User: The target is a BACON domain-containing protein from Muribaculaceae.

Target sequence: MKRKLSHIIFAAAALLAAVSCSKEEAPVIPLHLTVSTYEVSFDAAGGNQQIDYCYSGDWTEAAEECDWLDTKLFISQEDGSMKTLSITAEENTTGKAREAEIILSVMREGDQPGSIIERLDRVVTVRQAGE

Starting minibinder: GLEERYRRLDEYIDYLYDRYDLAVDANPRVRPEPSSGRLLRYIILSIRNRRTDKIDEELLERIRERVAEIMGLSLEEVVILWYPRRRRGGEER

Computed backbone of the complex, before any changes:
Amino acid sequence: MKRKLSHIIFAAAALLAAVSCSKEEAPVIPLHLTVSTYEVSFDAAGGNQQIDYCYSGDWTEAAEECDWLDTKLFISQEDGSMKTLSITAEENTTGKAREAEIILSVMREGDQPGSIIERLDRVVTVRQAGE
Amino acid sequence: GLEERYRRLDEYIDYLYDRYDLAVDANPRVRPEPSSGRLLRYIILSIRNRRTDKIDEELLERIRERVAEIMGLSLEEVVILWYPRRRRGGEER
């Protein structure tokens, strides 16, 4: 639906945009989110790794789905630049390799501040050795 | 300056993680208001609790006040999105 709607809307929106736009209103760019790697590995000792991402949209969020990972998105005043996701893994004392997912998301904001009208998720798989 | 405000905010976010098990993603926003074209400046705080689904509204209000102070914003210019950790099969929050 979005691809077909975007195609149809682009043709009709170009006509409407030419009539209704004030000055330099940019066209709506579909959400995208690209991560420099979708797999991250840690030794059993754990540690910190940083991976890069870029996106279109209004803001990003990260969420880890386990207790042994911590994620951090750095606060930046620059738009459109490459962003960094910091991933920290605790020491693995279980003796067995383990795996978890980090969900990195981009959102498109609606008219109300903080409202979300579109979301796109990417999964980064984190693996950690047992020994 | 703005760099110092971001540094202080980052330190406060680390404190919230260490003290309260909250993970916070802060996203400053500057955009034109659709109806007027006036520039709106605000910050979106996406907060997830790492250990509990319980909402501590008094804590959230303290967070709002502290972030507003750090960033030189009014209270209404700090937008909190709360994501409780609790999940049921097939349901996400």

Expert: All structures and outcomes here come from a structure prediction model, with no binding measured.

User: The first variant edits the binder from I to F at position 13 and R to Y at position 31. I13 grazes target I75, while R31 forms a salt bridge with target E109 and hydrogen-bonds to the G110 backbone. What happens?

Expert: It ranks far worse than the start, with no reliable placement on the target. Losing a positive charge beside E109 may matter, but the edits cannot be separated.

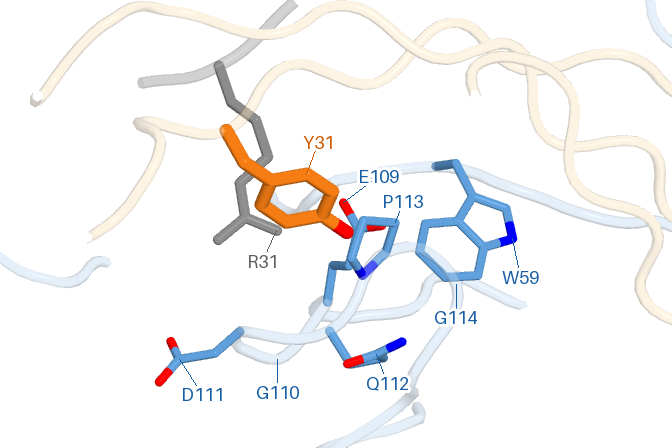
R to Y at binder position 31 near target E109 and G110, with the old side chain gray, the new one orange and target residues blue. The close-ups each come from a single predicted structure, whose polar contacts are dashed; the description keeps to bonds found in a majority of the models.

User: What about Y to F at position 6 and P to D at position 28? Both original residues rest against target I75, and Y6 also meets Q77.

Expert: Predicted affinity decreases, and the binder shifts. F6 keeps only I75, and D28 has no lasting contact. Aspartate probably suits that hydrophobic neighbor poorly.

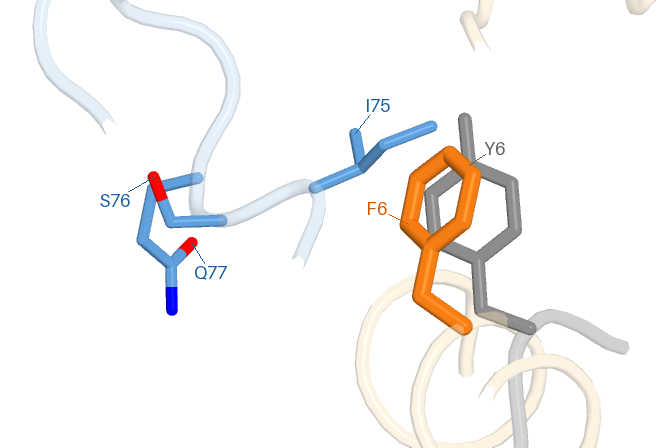
Y to F at binder position 6, with target I75, S76 and Q77.

User: Next are R to E at position 19 and N to F at position 27. R19 has no regular partner; N27 lies against target W59 and hydrogen-bonds to the T60 backbone.

Expert: This scores below the start. E19 remains unengaged, and F27 touches target I9, W59 and T60. The binder moves, its first helix losing contacts with target I75 and K72, perhaps to accommodate the bulky ring.

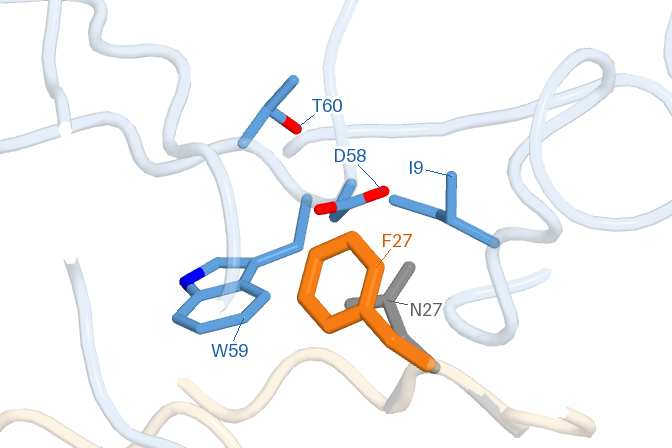
N to F at binder position 27, with target I9, W59 and T60.

User: And D to I at position 25 with P to D at position 34? D25 hydrogen-bonds to the target's A62 backbone and touches L73; P34 has no consistent contact.

Expert: The pair is predicted to destabilize the complex. I25 nestles against target E61, A62 and L73 without the hydrogen bond, and binder R31 loses E109 and G110. Added hydrophobic contact apparently fails to replace those polar links.

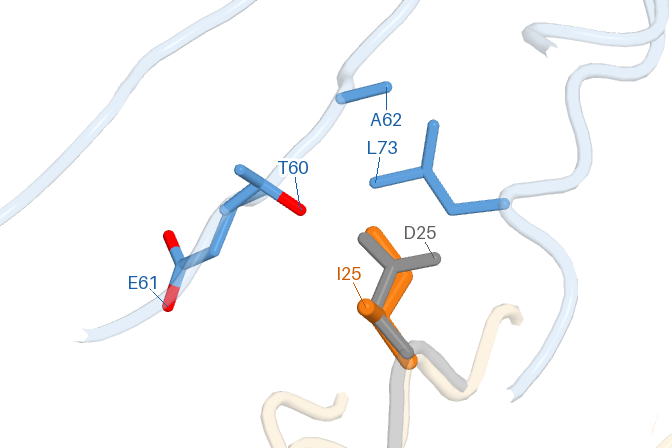
D to I at binder position 25, with target E61, A62 and L73.

User: How about D to N at position 14 and Y to L at position 42? D14 forms a salt bridge with target K72. Y42 hydrogen-bonds to target E109 and lies against it and P113.

Expert: The predicted loss is large. N14 holds K72 by a hydrogen bond, and L42 keeps only P113. Either the missing charge or the missing hydroxyl and ring could be responsible.

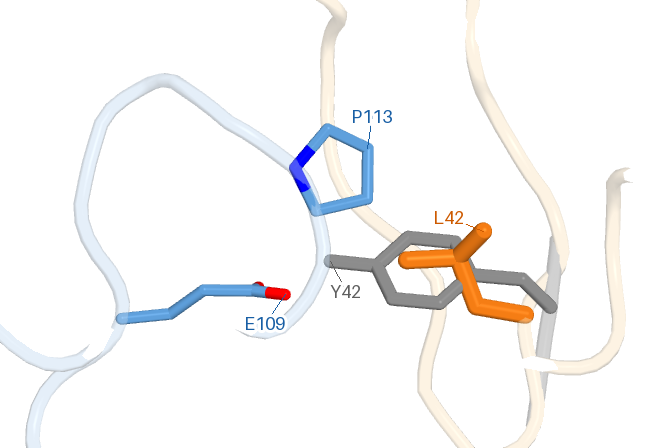
Y to L at binder position 42, with target E109 and P113.

User: Take A to T at position 26, which touches target I75, and R to E at position 31, which holds E109 and G110.

Expert: Predicted affinity decreases sharply, and no dependable binding arrangement emerges. Glutamate would likely repel target E109, though T26 may contribute.

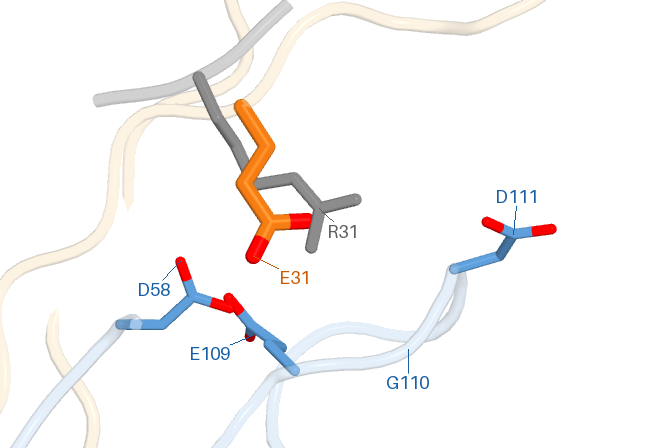
R to E at binder position 31, with target D58, E109 and G110.

User: What of R to K at position 31, again facing target E109 and G110, with R to E at position 87, which brushes target E65?

Expert: It ranks about level with the start, which stays the best design so far. K31 keeps the salt bridge without the G110 bond, and E87 has no stable partner. Positive charge seems to be what position 31 needs.

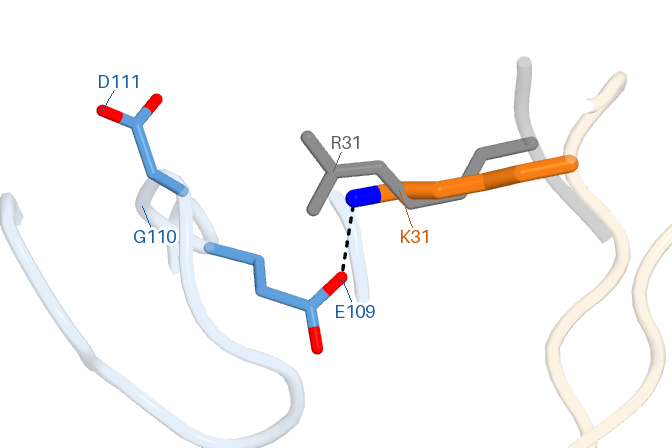
R to K at binder position 31, with target E109 and G110.

User: Now R to K at position 29 and L to H at position 81. R29 forms salt bridges with target D58 and E109 and hydrogen-bonds to the D58 backbone; L81 touches target G114.

Expert: The variant scores far below the start. K29 retains the salt bridges but not the backbone bond, and H81 turns to hydrogen-bond with target E61. Charge alone may be insufficient at 29, or 81 may need a nonpolar residue.

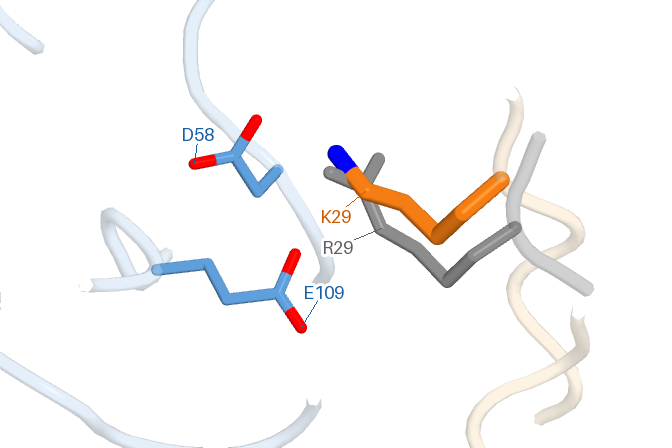
R to K at binder position 29, with target D58 and E109.

User: Consider P to T at position 28 and R to Y at position 50. P28 meets target I75; R50 pairs with target E64 and hydrogen-bonds to the D67 backbone.

Expert: These are predicted to destabilize the complex greatly. The binder repositions, T28 only skims target S76, and Y50 bonds to the E64 backbone and touches E65. Binder R48 also loses its E64 salt bridge, so this acidic patch is probably left poorly compensated.

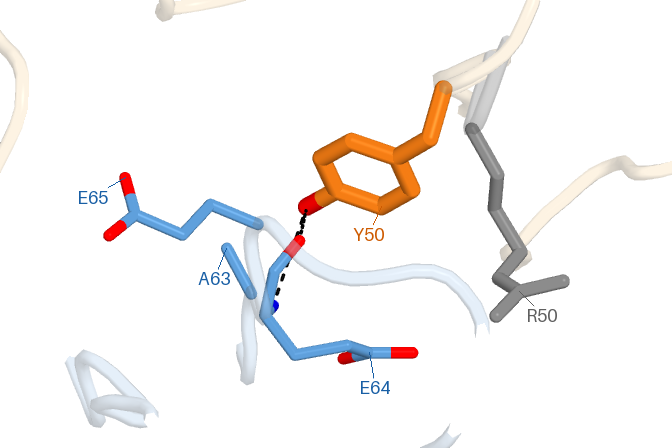
R to Y at binder position 50, with target A63, E64 and E65.

User: What about N to H at position 27 and I to V at position 44? Both original residues contact target W59, and N27 also bonds to the T60 backbone.

Expert: Predicted affinity is essentially unchanged, so neither edit is kept. Both still touch W59, and H27 hydrogen-bonds to it. The T60 bond appears dispensable.

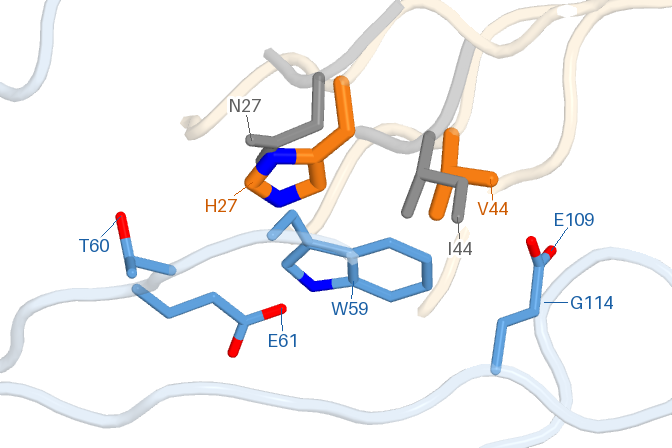
N to H at binder position 27 and I to V at position 44, with target W59 and T60.

User: Then Y to H at position 17 and Y to R at position 83? Y17 leans on target D70; Y83 touches and hydrogen-bonds to target E61.

Expert: This is a predicted gain, and both edits enter the best design so far. H17 adds a hydrogen bond to D70, R83 forms a salt bridge with E61, and binder R50 now pairs with D70. Both edits plausibly complement the acidic surface better, though neither can be credited alone.

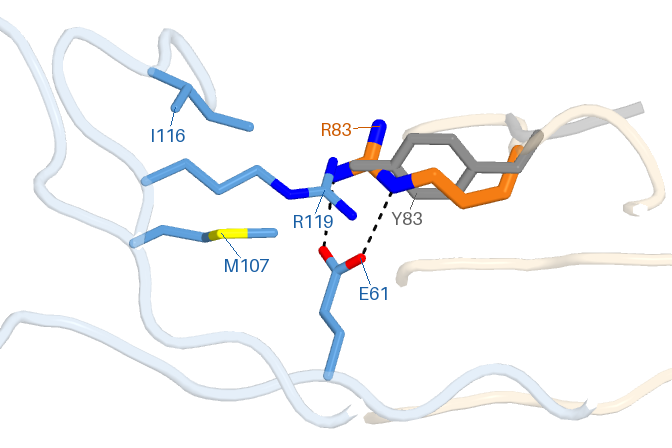
Y to R at binder position 83, with target E61, I116 and R119.

User: On that design, what about N to A at position 27 and R to K at position 50? N27 contacts target W59 and T60; R50 engages target D70 and the D67 backbone.

Expert: Predicted affinity increases, making this the best design so far. A27 still touches W59, while K50 forms salt bridges with both E64 and D70 and hydrogen-bonds to the L69 backbone. Lysine may fit between those acids better, although alanine could also help.

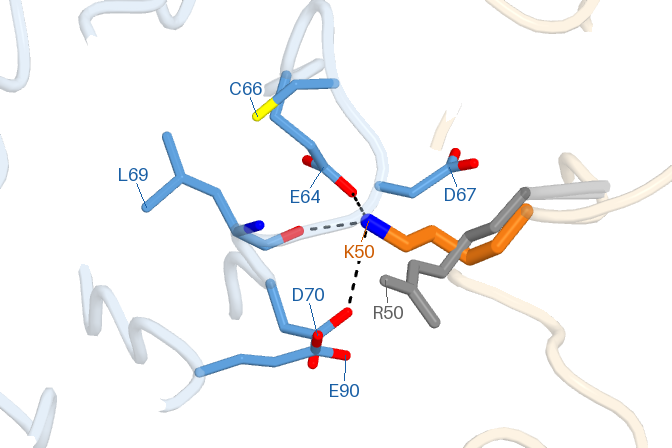
R to K at binder position 50, with target E64, D67, L69 and D70.

User: Next, Y to F at position 6 and Y to L at position 42. Y6 now spans target I75, S76 and Q77; Y42 holds E109 and P113.

Expert: It ranks far worse than the best design so far. The binder shifts, F6 keeps only I75, L42 disengages, and binder R31 loses E109. Each edit also appears in an earlier predicted loss, suggesting these tyrosines matter, though neither is tested alone.

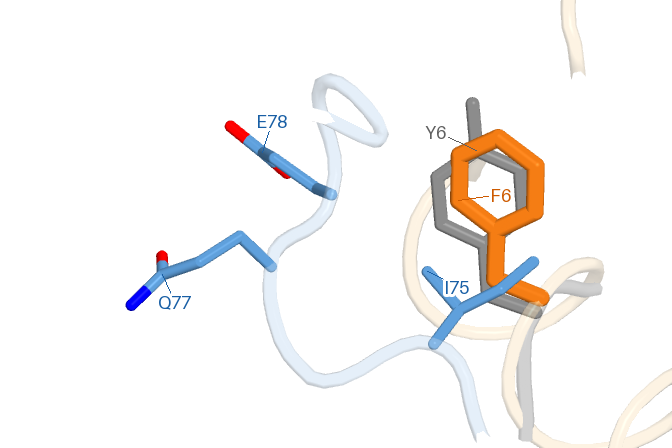
Y to F at binder position 6, with target I75 and Q77.

User: And R to Y at position 29 with K to N at position 50? R29 pairs with target D58 and E109, and K50 with E64 and D70.

Expert: There is a large predicted loss, and the binder's placement becomes uncertain. Removing positive charge from both acidic patches is a likely cause.

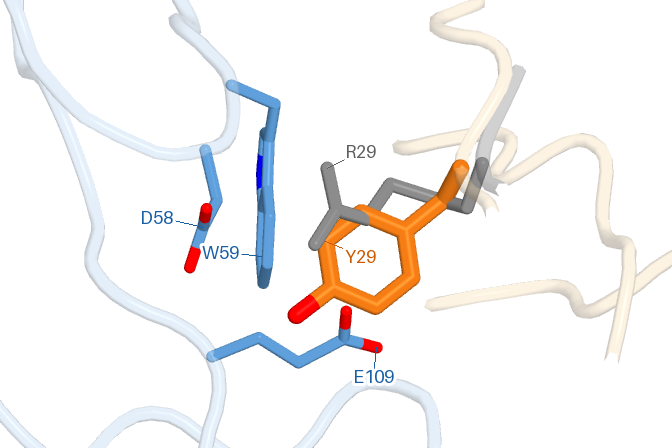
R to Y at binder position 29, with target D58, W59 and E109.

User: How about A to S at position 27 and R to Y at position 48? A27 touches target W59. R48 pairs with target E64, touches A63, and hydrogen-bonds to T71 and the A62 backbone.

Expert: It scores about the same, and the best design so far stands. S27 keeps W59, while Y48 touches A63 and hydrogen-bonds to E64. Charge at 48 may be optional with K50 nearby.

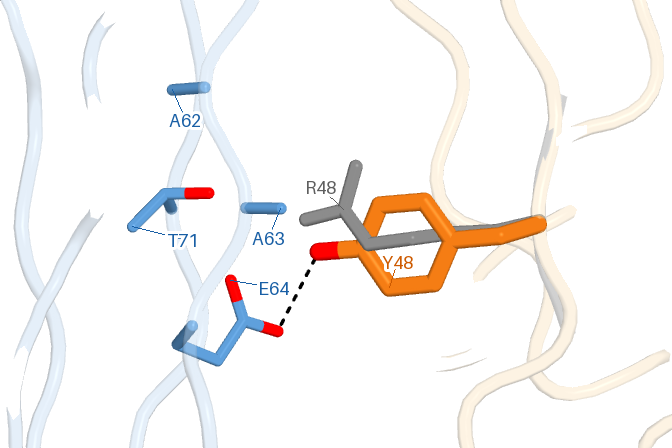
R to Y at binder position 48, with target A62, A63, E64 and T71.

User: What about R to Y at position 31 and E to D at position 92? R31 holds target E109 and G110; E92 has no regular contact.

Expert: Predicted affinity decreases steeply. The binder moves, and neither new residue keeps a target contact. Since position 92 is unengaged either way, the lost salt bridge at 31 is the likelier cause.

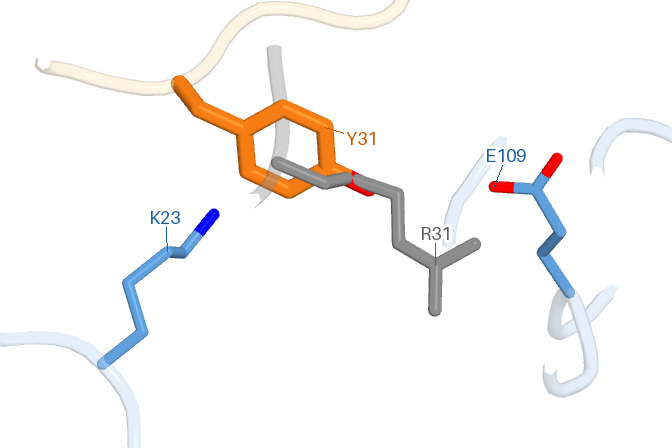
R to Y at binder position 31, with target K23 and E109.

User: Which design is best overall, and what does this target want?

Expert: The best carries Y to H at position 17, N to A at position 27, R to K at position 50 and Y to R at position 83. It ranks better than the start, with a confidently predicted interface.

Final sequence: GLEERYRRLDEYIDYLHDRYDLAVDAAPRVRPEPSSGRLLRYIILSIRNKRTDKIDEELLERIRERVAEIMGLSLEEVVILWRPRRRRGGEER

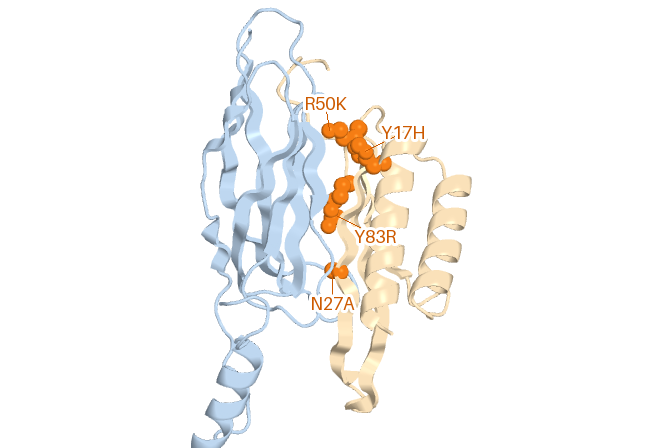
The final complex, with the target pale blue, the binder pale orange and side chains differing from the start as orange spheres.

The predictions favor positive side chains facing the target's acids: arginine or lysine at binder position 31 for E109, arginine at 29 for D58 and E109, lysine at 50 for E64 and D70, and arginine at 83 for E61. Histidine at 17 and tyrosine at 42 supply hydrogen bonds to D70 and E109.

They also favor keeping binder Y6 and P28 against target I75, D14 opposite K72, D25 by the A62 backbone, and L81 against G114. Beside target W59, alanine or serine suits position 27, and histidine is tolerated.

Avoid neutral or acidic replacements at binder positions 29, 31 and 50, phenylalanine at 6 or 27, leucine at 42, and polar residues at 28. Because every variant pairs edits, these preferences remain inferences, best supported at position 31.